# A nanobody against a YxeA family protein

The target was a YxeA family protein, possibly a single domain of it, and the binder was a 117-residue nanobody (VHH).

Target sequence: MFKDQAYTQIKGEGKLDNQHKQYEYTLPAYNEKGEEIQLTFSKFGEDQFKQGAYLRLYMKDKDGKKVVTSYEEVKKEELPDKVKEKLQATP

Starting nanobody: QLQLVESGGGLVQAGGSMRLSCAASGSIIGYTVGWHRQAPGKQRELVAAISDGITVYDDSVKGRFTISRDNTKNTVYLQMNSLKVEDTAVYYCARWDSYTPPYDPYWGQGTQVTVSS

Structure prediction before any mutation:
Amino acid sequence: MFKDQAYTQIKGEGKLDNQHKQYEYTLPAYNEKGEEIQLTFSKFGEDQFKQGAYLRLYMKDKDGKKVVTSYEEVKKEELPDKVKEKLQATP
Amino acid sequence: QLQLVESGGGLVQAGGSMRLSCAASGSIIGYTVGWHRQAPGKQRELVAAISDGITVYDDSVKGRFTISRDNTKNTVYLQMNSLKVEDTAVYYCARWDSYTPPYDPYWGQGTQVTVSS
Repeated sequence: MFKDQAYTQIKGEGKLDNQHKQYEYTLPAYNEKGEEIQLTFSKFGEDQFKQGAYLRLYMKDKDGKKVVTSYEEVKKEELPDKVKEKLQATP
Repeated sequence: QLQLVESGGGLVQAGGSMRLSCAASGSIIGYTVGWHRQAPGKQRELVAAISDGITVYDDSVKGRFTISRDNTKNTVYLQMNSLKVEDTAVYYCARWDSYTPPYDPYWGQGTQVTVSS
């Protein structure tokens, strides 16, 4: 199954959602062409993502919006070149 | 429509054990499944949850309760040991999206657990 993908870098702490035992993040993400989308996603468990970690986010369309369906941590070398440019330009 | 059916509740003496089951009519893979409880006059609170092999527990039950799941049966279990009177509550199974709001929770009907001294 083909999924839409975007990439982000963890900058800032997640918002604690103690009711669901998770941390919620809202961050800019970029597709392979460098097009930006703001995505909200959560990390289940008691630990936040490490600051500066790179994520590949998998998405689907839901009610006219892209929503994250899963993610994985990736190395900087796995980022498309256009994504590297966008993440370096973002403070 | 997804259905969650809890079973295994009942009356048990303090210090005893009980195992709750939550059977889902559909797949639980890729979701978080958890147990919440609601005692009379209190808000529903998360007791334990499991997602992709990661488990979390409320501090009041750590070391006494164990959540597990069997993906081939679409079933999640709560093993409750060393039960205390304060564990008395209706226990609800819930399934929600693991990754993105509004998480779209589905709830079971609940099963009563009563711990007598």

The site lay mostly on the target's strands, including K21, Q22, E24, T40, S42, F44, K62 and V67 to Y71, with loops contributing Q19, H20, G45 and E46. Residues are numbered sequentially along each chain, without an antibody numbering scheme.

At the start, the nanobody's CDR1 and CDR2 gathered around target F44, while its CDR3 reached from target H20 across S42 to Y71. A script chose the mutations, and each design was built on and compared with the best so far, the current lead. All structures and binding effects were predictions from modelled interfaces, and none was measured.

## CDR1 and the CDR3 loop

Design 1 was I29A/T100N, predicted to be neutral for binding. Binder position 29, in CDR1, had no stable contact as either isoleucine or alanine. In CDR3, T100 had rested against target V67, whereas asparagine formed a hydrogen bond to the backbone of target V68. A small packing contact may have been exchanged for a polar one of similar worth. The starting nanobody remained the current lead.

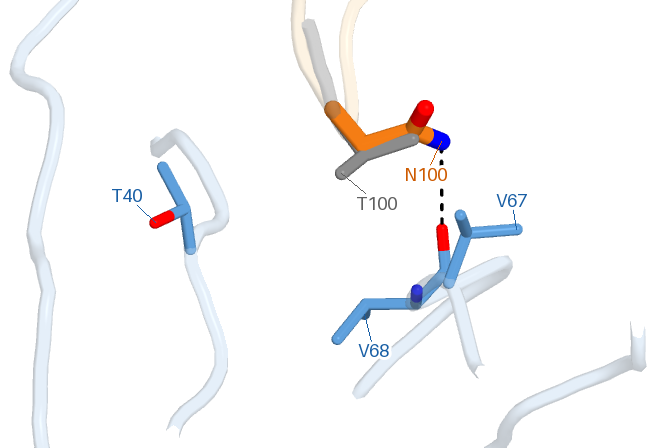
T100N beside target T40, V67 and V68, with the old side chain gray, the new one orange and target residues blue. Dashes in these pictures mark polar contacts in a single prediction; only those that persist from model to model count as bonds in the text.

After T32V, in design 2, modelled binding moved neither up nor down. Valine has nearly the shape of threonine, with a methyl replacing the hydroxyl, and both lay against target F44 from CDR1. Elsewhere, binder Y103 gained contact with target H20 and lost its hydrogen bond to target E24. The mutation was not kept.

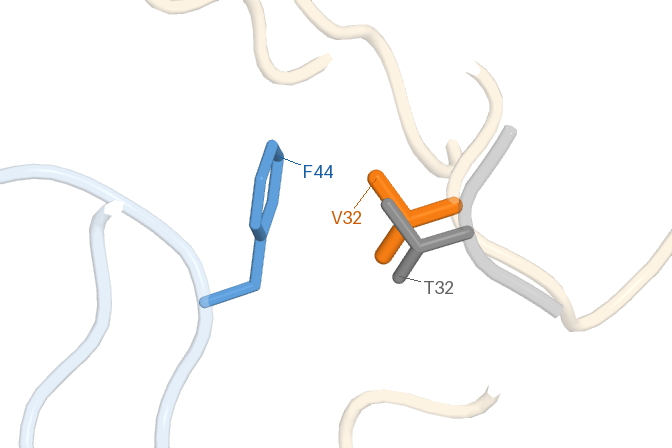
T32V next to target F44.

In design 3, the S98M variant, predicted recognition of the target was poorer. This CDR3 serine had only grazed target Q22 and S42. With methionine, the nanobody could not be placed reliably, so its new contacts were unknown. A long side chain may have been hard to accommodate at this point in the loop.

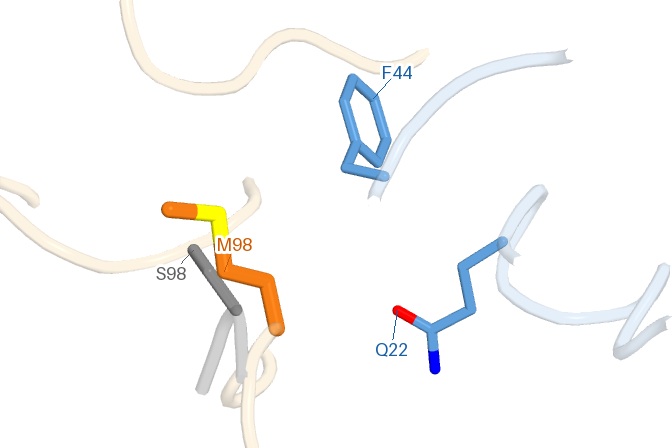
S98M with target Q22 and F44.

As far as predicted binding went, P105E in design 4 was neutral. The CDR3 proline had made no lasting contact, while glutamate formed a hydrogen bond to target H20. Binder P101 also met target E24, and binder Y103 met H20 but lost its hydrogen bond to E24. An exposed hydrogen bond competes with water, which may explain why the new one brought no net gain.

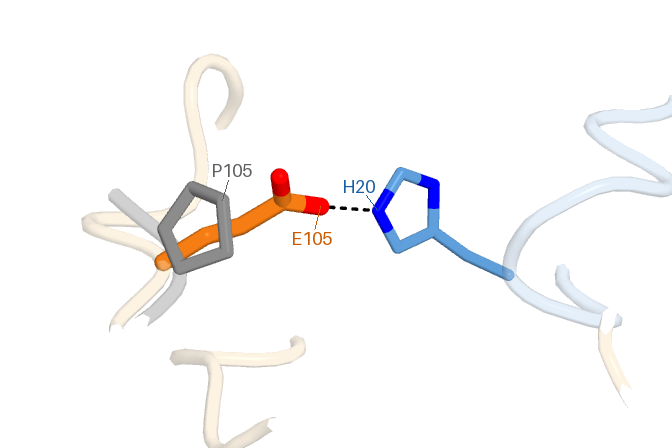
P105E beside target H20.

Design 5 combined S98P/T100N, and computed binding stayed level with the current lead. Proline, like serine, only skimmed target Q22 and S42, and asparagine again traded contact with target V67 for a hydrogen bond to the V68 backbone. Binder Y103 gained packing against target H20 and lost it against S42. The loop appeared to tolerate proline, but neither mutation was adopted here.

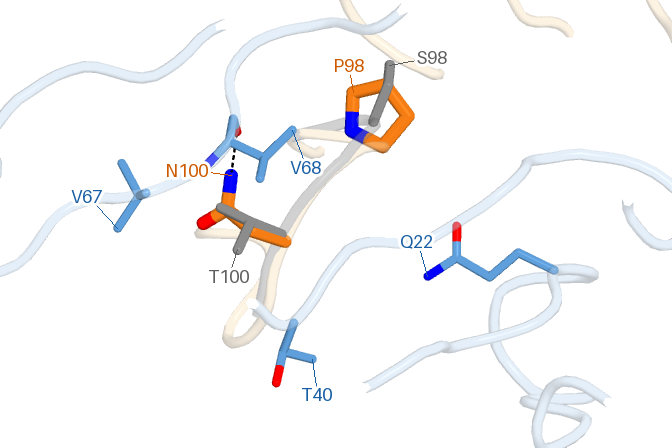
T100N and S98P with target Q22, T40, V67 and V68.

## Binder Y99 and the target strands

In design 6, I54Y/Y99D, predicted recognition was far poorer. Binder I54, in CDR2, had touched target F44. Binder Y99, in CDR3, had paired its backbone with that of target S42 and laid its side chain along V68, T69, S70 and Y71. The variant gave no trustworthy complex. Aspartate could hardly cover the surface that an aromatic ring did, although the bulkier residue at 54 may have shared the blame.

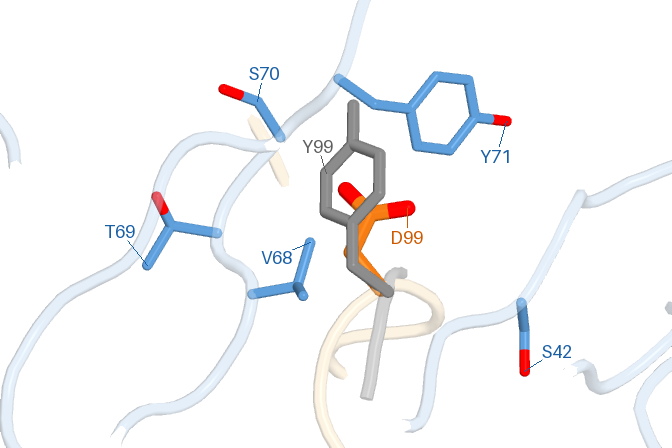
Y99D, laid onto the earlier design's pose, with target S42 and V68 to Y71.

Y99R alone, in design 7, was predicted to be detrimental. The tyrosine that had covered target V68 to Y71 was gone, and no dependable binding arrangement emerged. Arginine is large and has a flat end group, so size alone apparently did not suffice. This surface probably suited an uncharged aromatic ring.

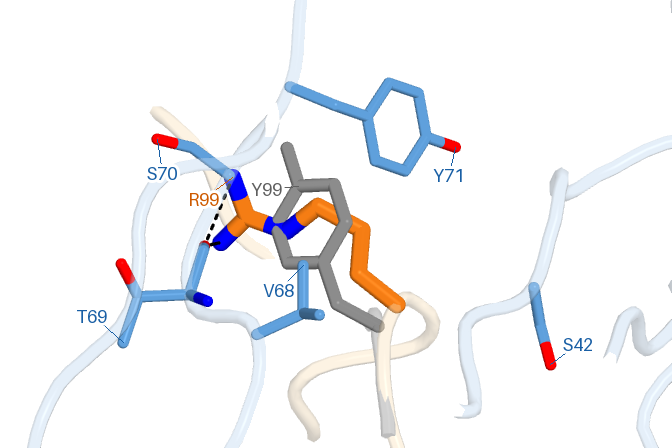
Y99R with target S42 and V68 to Y71.

With T32W/Y99K, design 8, modelled binding fell steeply. Tryptophan added bulk where a small threonine had met target F44, and lysine replaced the ring on the target strand with a flexible, charged chain. The nanobody's position was too uncertain to assign contacts. Crowding at 32 may have contributed, but every charged replacement for Y99 had now accompanied a loss.

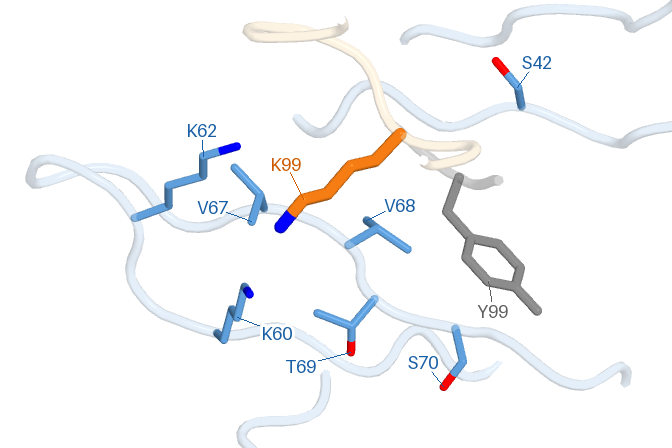
Y99K, laid onto the earlier design's pose, with target S42, K60, K62 and V67 to S70.

## CDR2 and the surface around target F44

In design 9, S51L/S98P, predicted recognition was better, and this variant became the current lead. Binder position 51, in CDR2, touched target F44 before and after, but leucine offered the phenyl ring more nonpolar surface. Position 98 still only brushed target Q22 and S42, and binder Y103 gained contact with target H20. Since S98P had been part of a neutral pair, leucine seemed the likelier contributor, though neither mutation was tested alone and proline may have helped by stiffening CDR3.

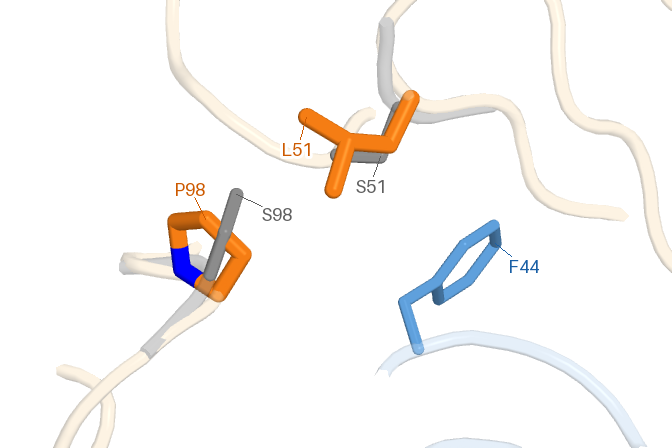
S51L and S98P with target F44.

Design 10 made L51D, which was detrimental to computed binding. Aspartate still reached target F44, but it put a charge against a nonpolar ring, probably at a cost in lost hydration. Binder Y103 also lost its hydrogen bond to target E24, as it had in neutral designs. This single mutation therefore supported a preference for hydrophobic chemistry at 51.

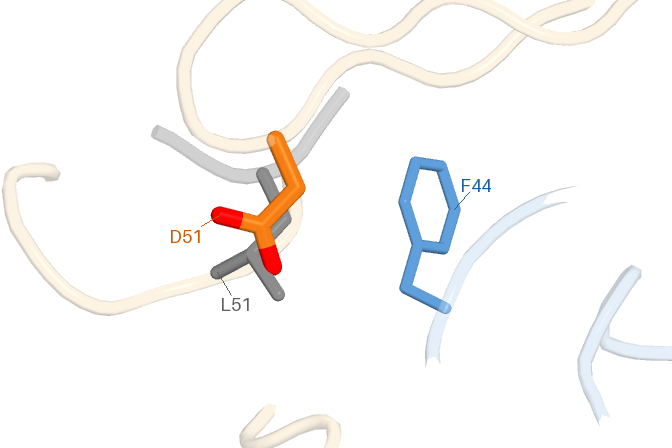
L51D next to target F44.

After V56Q/D104Q, in design 11, predicted binding dropped sharply. Binder V56, in CDR2, had sat against target K21, F44 and G45, while D104, in CDR3, had formed a salt bridge with target K62. No convincing complex was obtained. A longer polar side chain beside F44 and the removal of a charge pair were both plausible causes, and the design could not separate them.

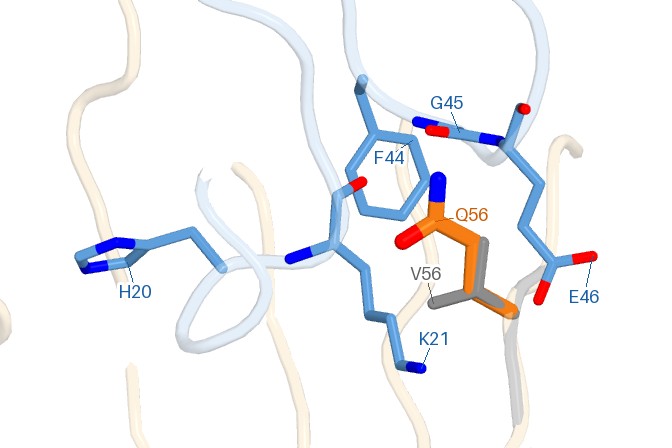
V56Q, laid onto the earlier design's pose, with target H20, K21, F44, G45 and E46.

In the Y57F/P98V variant, design 12, modelled recognition was poorer. Binder Y57, in CDR2, had lightly touched target K21 and E46, and phenylalanine kept only the touch on K21. Valine at 98 stayed at the margin of target Q22 and S42, while binder Y103 lost its packing against S42. These small changes explained little, though giving up proline may have loosened the loop.

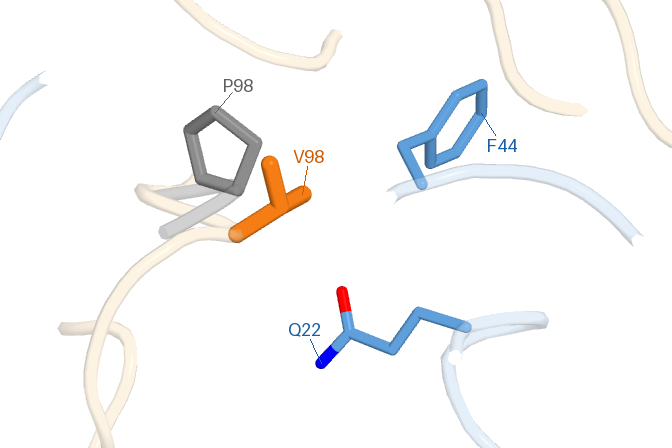
P98V with target Q22 and F44.

Design 13, V56A/P105E, was predicted to be beneficial and became the current lead. Alanine at binder position 56 kept contact with target K21 and F44 and met E46 in place of G45. Glutamate at 105 lay against target H20 and hydrogen-bonded to it, where proline had had no regular partner.

Elsewhere, binder H36 gained a hydrogen bond to the backbone of target Q19, binder L46 met Q19, and the backbone of binder Y57 bonded to target E46. Binder Y103 lost its hydrogen bond to target Q22. Because P105E alone had been neutral on the starting nanobody, the smaller residue at 56 may have let the surfaces settle closer, or the mutations may have worked together.

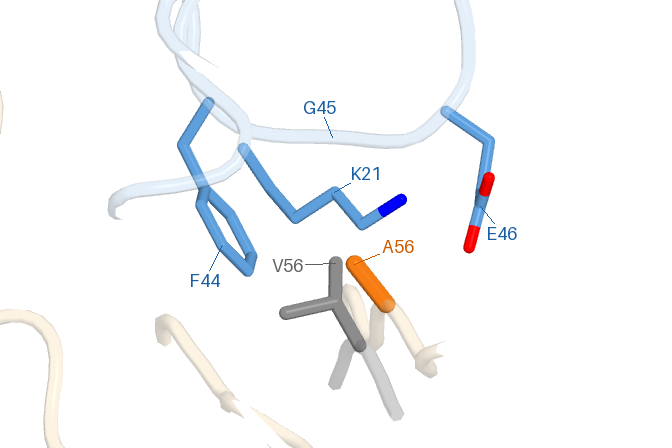
V56A among target K21, F44, G45 and E46.

## CDR3 along target H20, Q22 and E24

With I50A/W96Y, in design 14, computed binding moved far downward. Binder W96, in CDR3, lay against target H20 and, in the current lead, hydrogen-bonded to Q22. Tyrosine kept only the H20 contact. Position 50, in CDR2, hardly reached target F44 in either form, but shortening it may have disturbed the nanobody's own packing. The links from binder H36 to target Q19, and from binder A56 and Y57 to target E46, also disappeared. Either mutation could have been responsible.

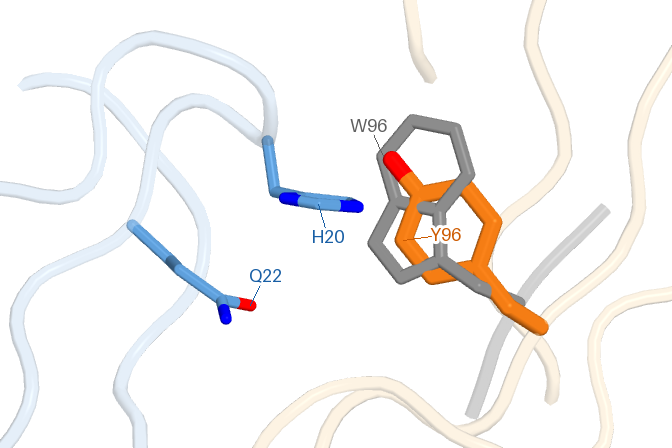
W96Y beside target H20 and Q22.

In design 15, T100N/P102R, predicted recognition was poorer. In the current lead, binder T100 touched target V67 and hydrogen-bonded to the backbones of T40 and V68, and asparagine kept all but the T40 bond. Arginine at 102 made a salt bridge with target E24, where proline had had no consistent contact.

Binder P101 gained packing against target H20 and Q22, as did binder Y103 against target K62. However, binder W96 lost its bond to Q22, and binder A56 and Y57 lost their links to target E46. The new charge pair apparently did not make up for this rearrangement.

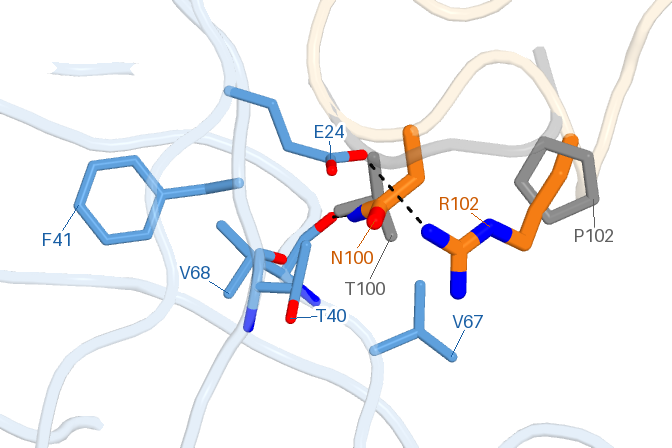
T100N and P102R with target E24, T40, F41, V67 and V68.

Design 16, T55D/P101R, was strongly detrimental to predicted binding. Binder P101 had fitted against target E24 and T40, whereas arginine formed a salt bridge with E24 and a hydrogen bond to S42. In CDR2, T55 had grazed target F44 and E46, and aspartate grazed only F44, perhaps repelled by the glutamate.

New hydrogen bonds joined the backbone of binder Y57 to target K21, and binder Y103 to target D17 and Q22. Meanwhile, binder H36 and L46 let go of target Q19, and binder W96 lost its bond to Q22. Neither mutation was isolated, but added polar contacts had again coincided with the loss of established ones.

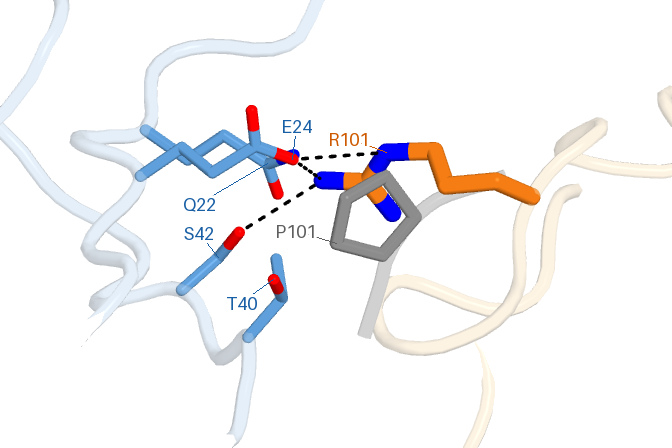
P101R with target Q22, E24, T40 and S42.

## CDR1 beside target F44

Design 17 applied T32V to the current lead, and modelled binding moved upward, so the mutation was kept. Both side chains lay against target F44. Binder L46 gained contact with target H20, and binder H36 lost its bond to target Q19. Binder Y99 lost a backbone hydrogen bond to target S42, although their backbone-to-backbone pairing remained.

The same mutation had been neutral in design 2, and the local contacts did not explain the difference. With leucine at 51 and alanine at 56, the surroundings of target F44 may have become better suited to a fully nonpolar residue.

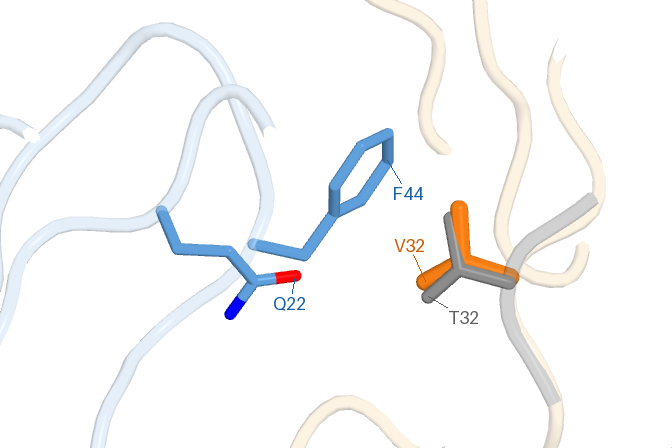
T32V with target Q22 and F44.

## The whole interface

Design 17 was the best overall. It carried T32V/S51L/V56A/S98P/P105E and was predicted to bind far better than the starting nanobody, with a confidently modelled interface.

Final nanobody: QLQLVESGGGLVQAGGSMRLSCAASGSIIGYVVGWHRQAPGKQRELVAAILDGITAYDDSVKGRFTISRDNTKNTVYLQMNSLKVEDTAVYYCARWDPYTPPYDEYWGQGTQVTVSS

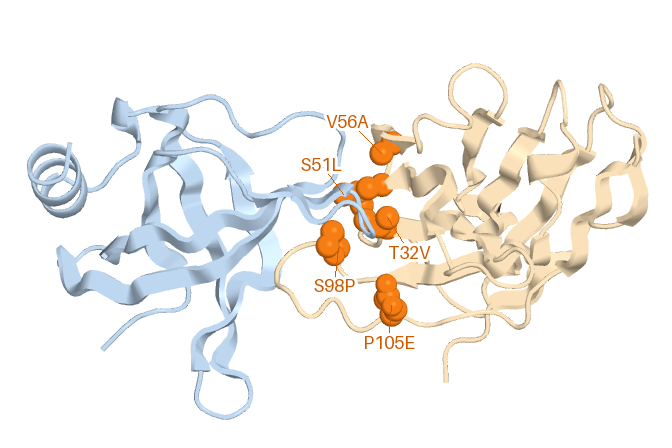
The final complex, with the target pale blue, the binder pale orange and side chains that differ from the start as orange spheres.

The predictions favored a nonpolar cluster of small and medium side chains around target F44, supplied by binder V32, A49, L51, I54 and A56. In CDR3, they favored tyrosine at 99, lying along target T69 to Y71 with its backbone paired to S42, and tryptophan at 96 against target H20 and Q22. Binder P98 and P101 plausibly held the loop's shape, T100 bonded to the target backbone, and Y103 combined ring packing with hydrogen bonds to target E24 and S42. Charged residues had matching partners: binder D104 with target K62, binder E105 with target H20, and the binder's own framework K62 with target E46.

The predictions disfavored a charge at binder position 51 or 99 and methionine at 98. On the weaker evidence of paired mutations, they also argued against bulky aromatics at 32 or 54, glutamine at 56 or 104, valine at 98, replacing I50 or W96, aspartate at 55, and arginine at 101 or 102. Overall, they favored a close fit around target F44 and a preserved CDR3 contact network over extra salt bridges to target E24.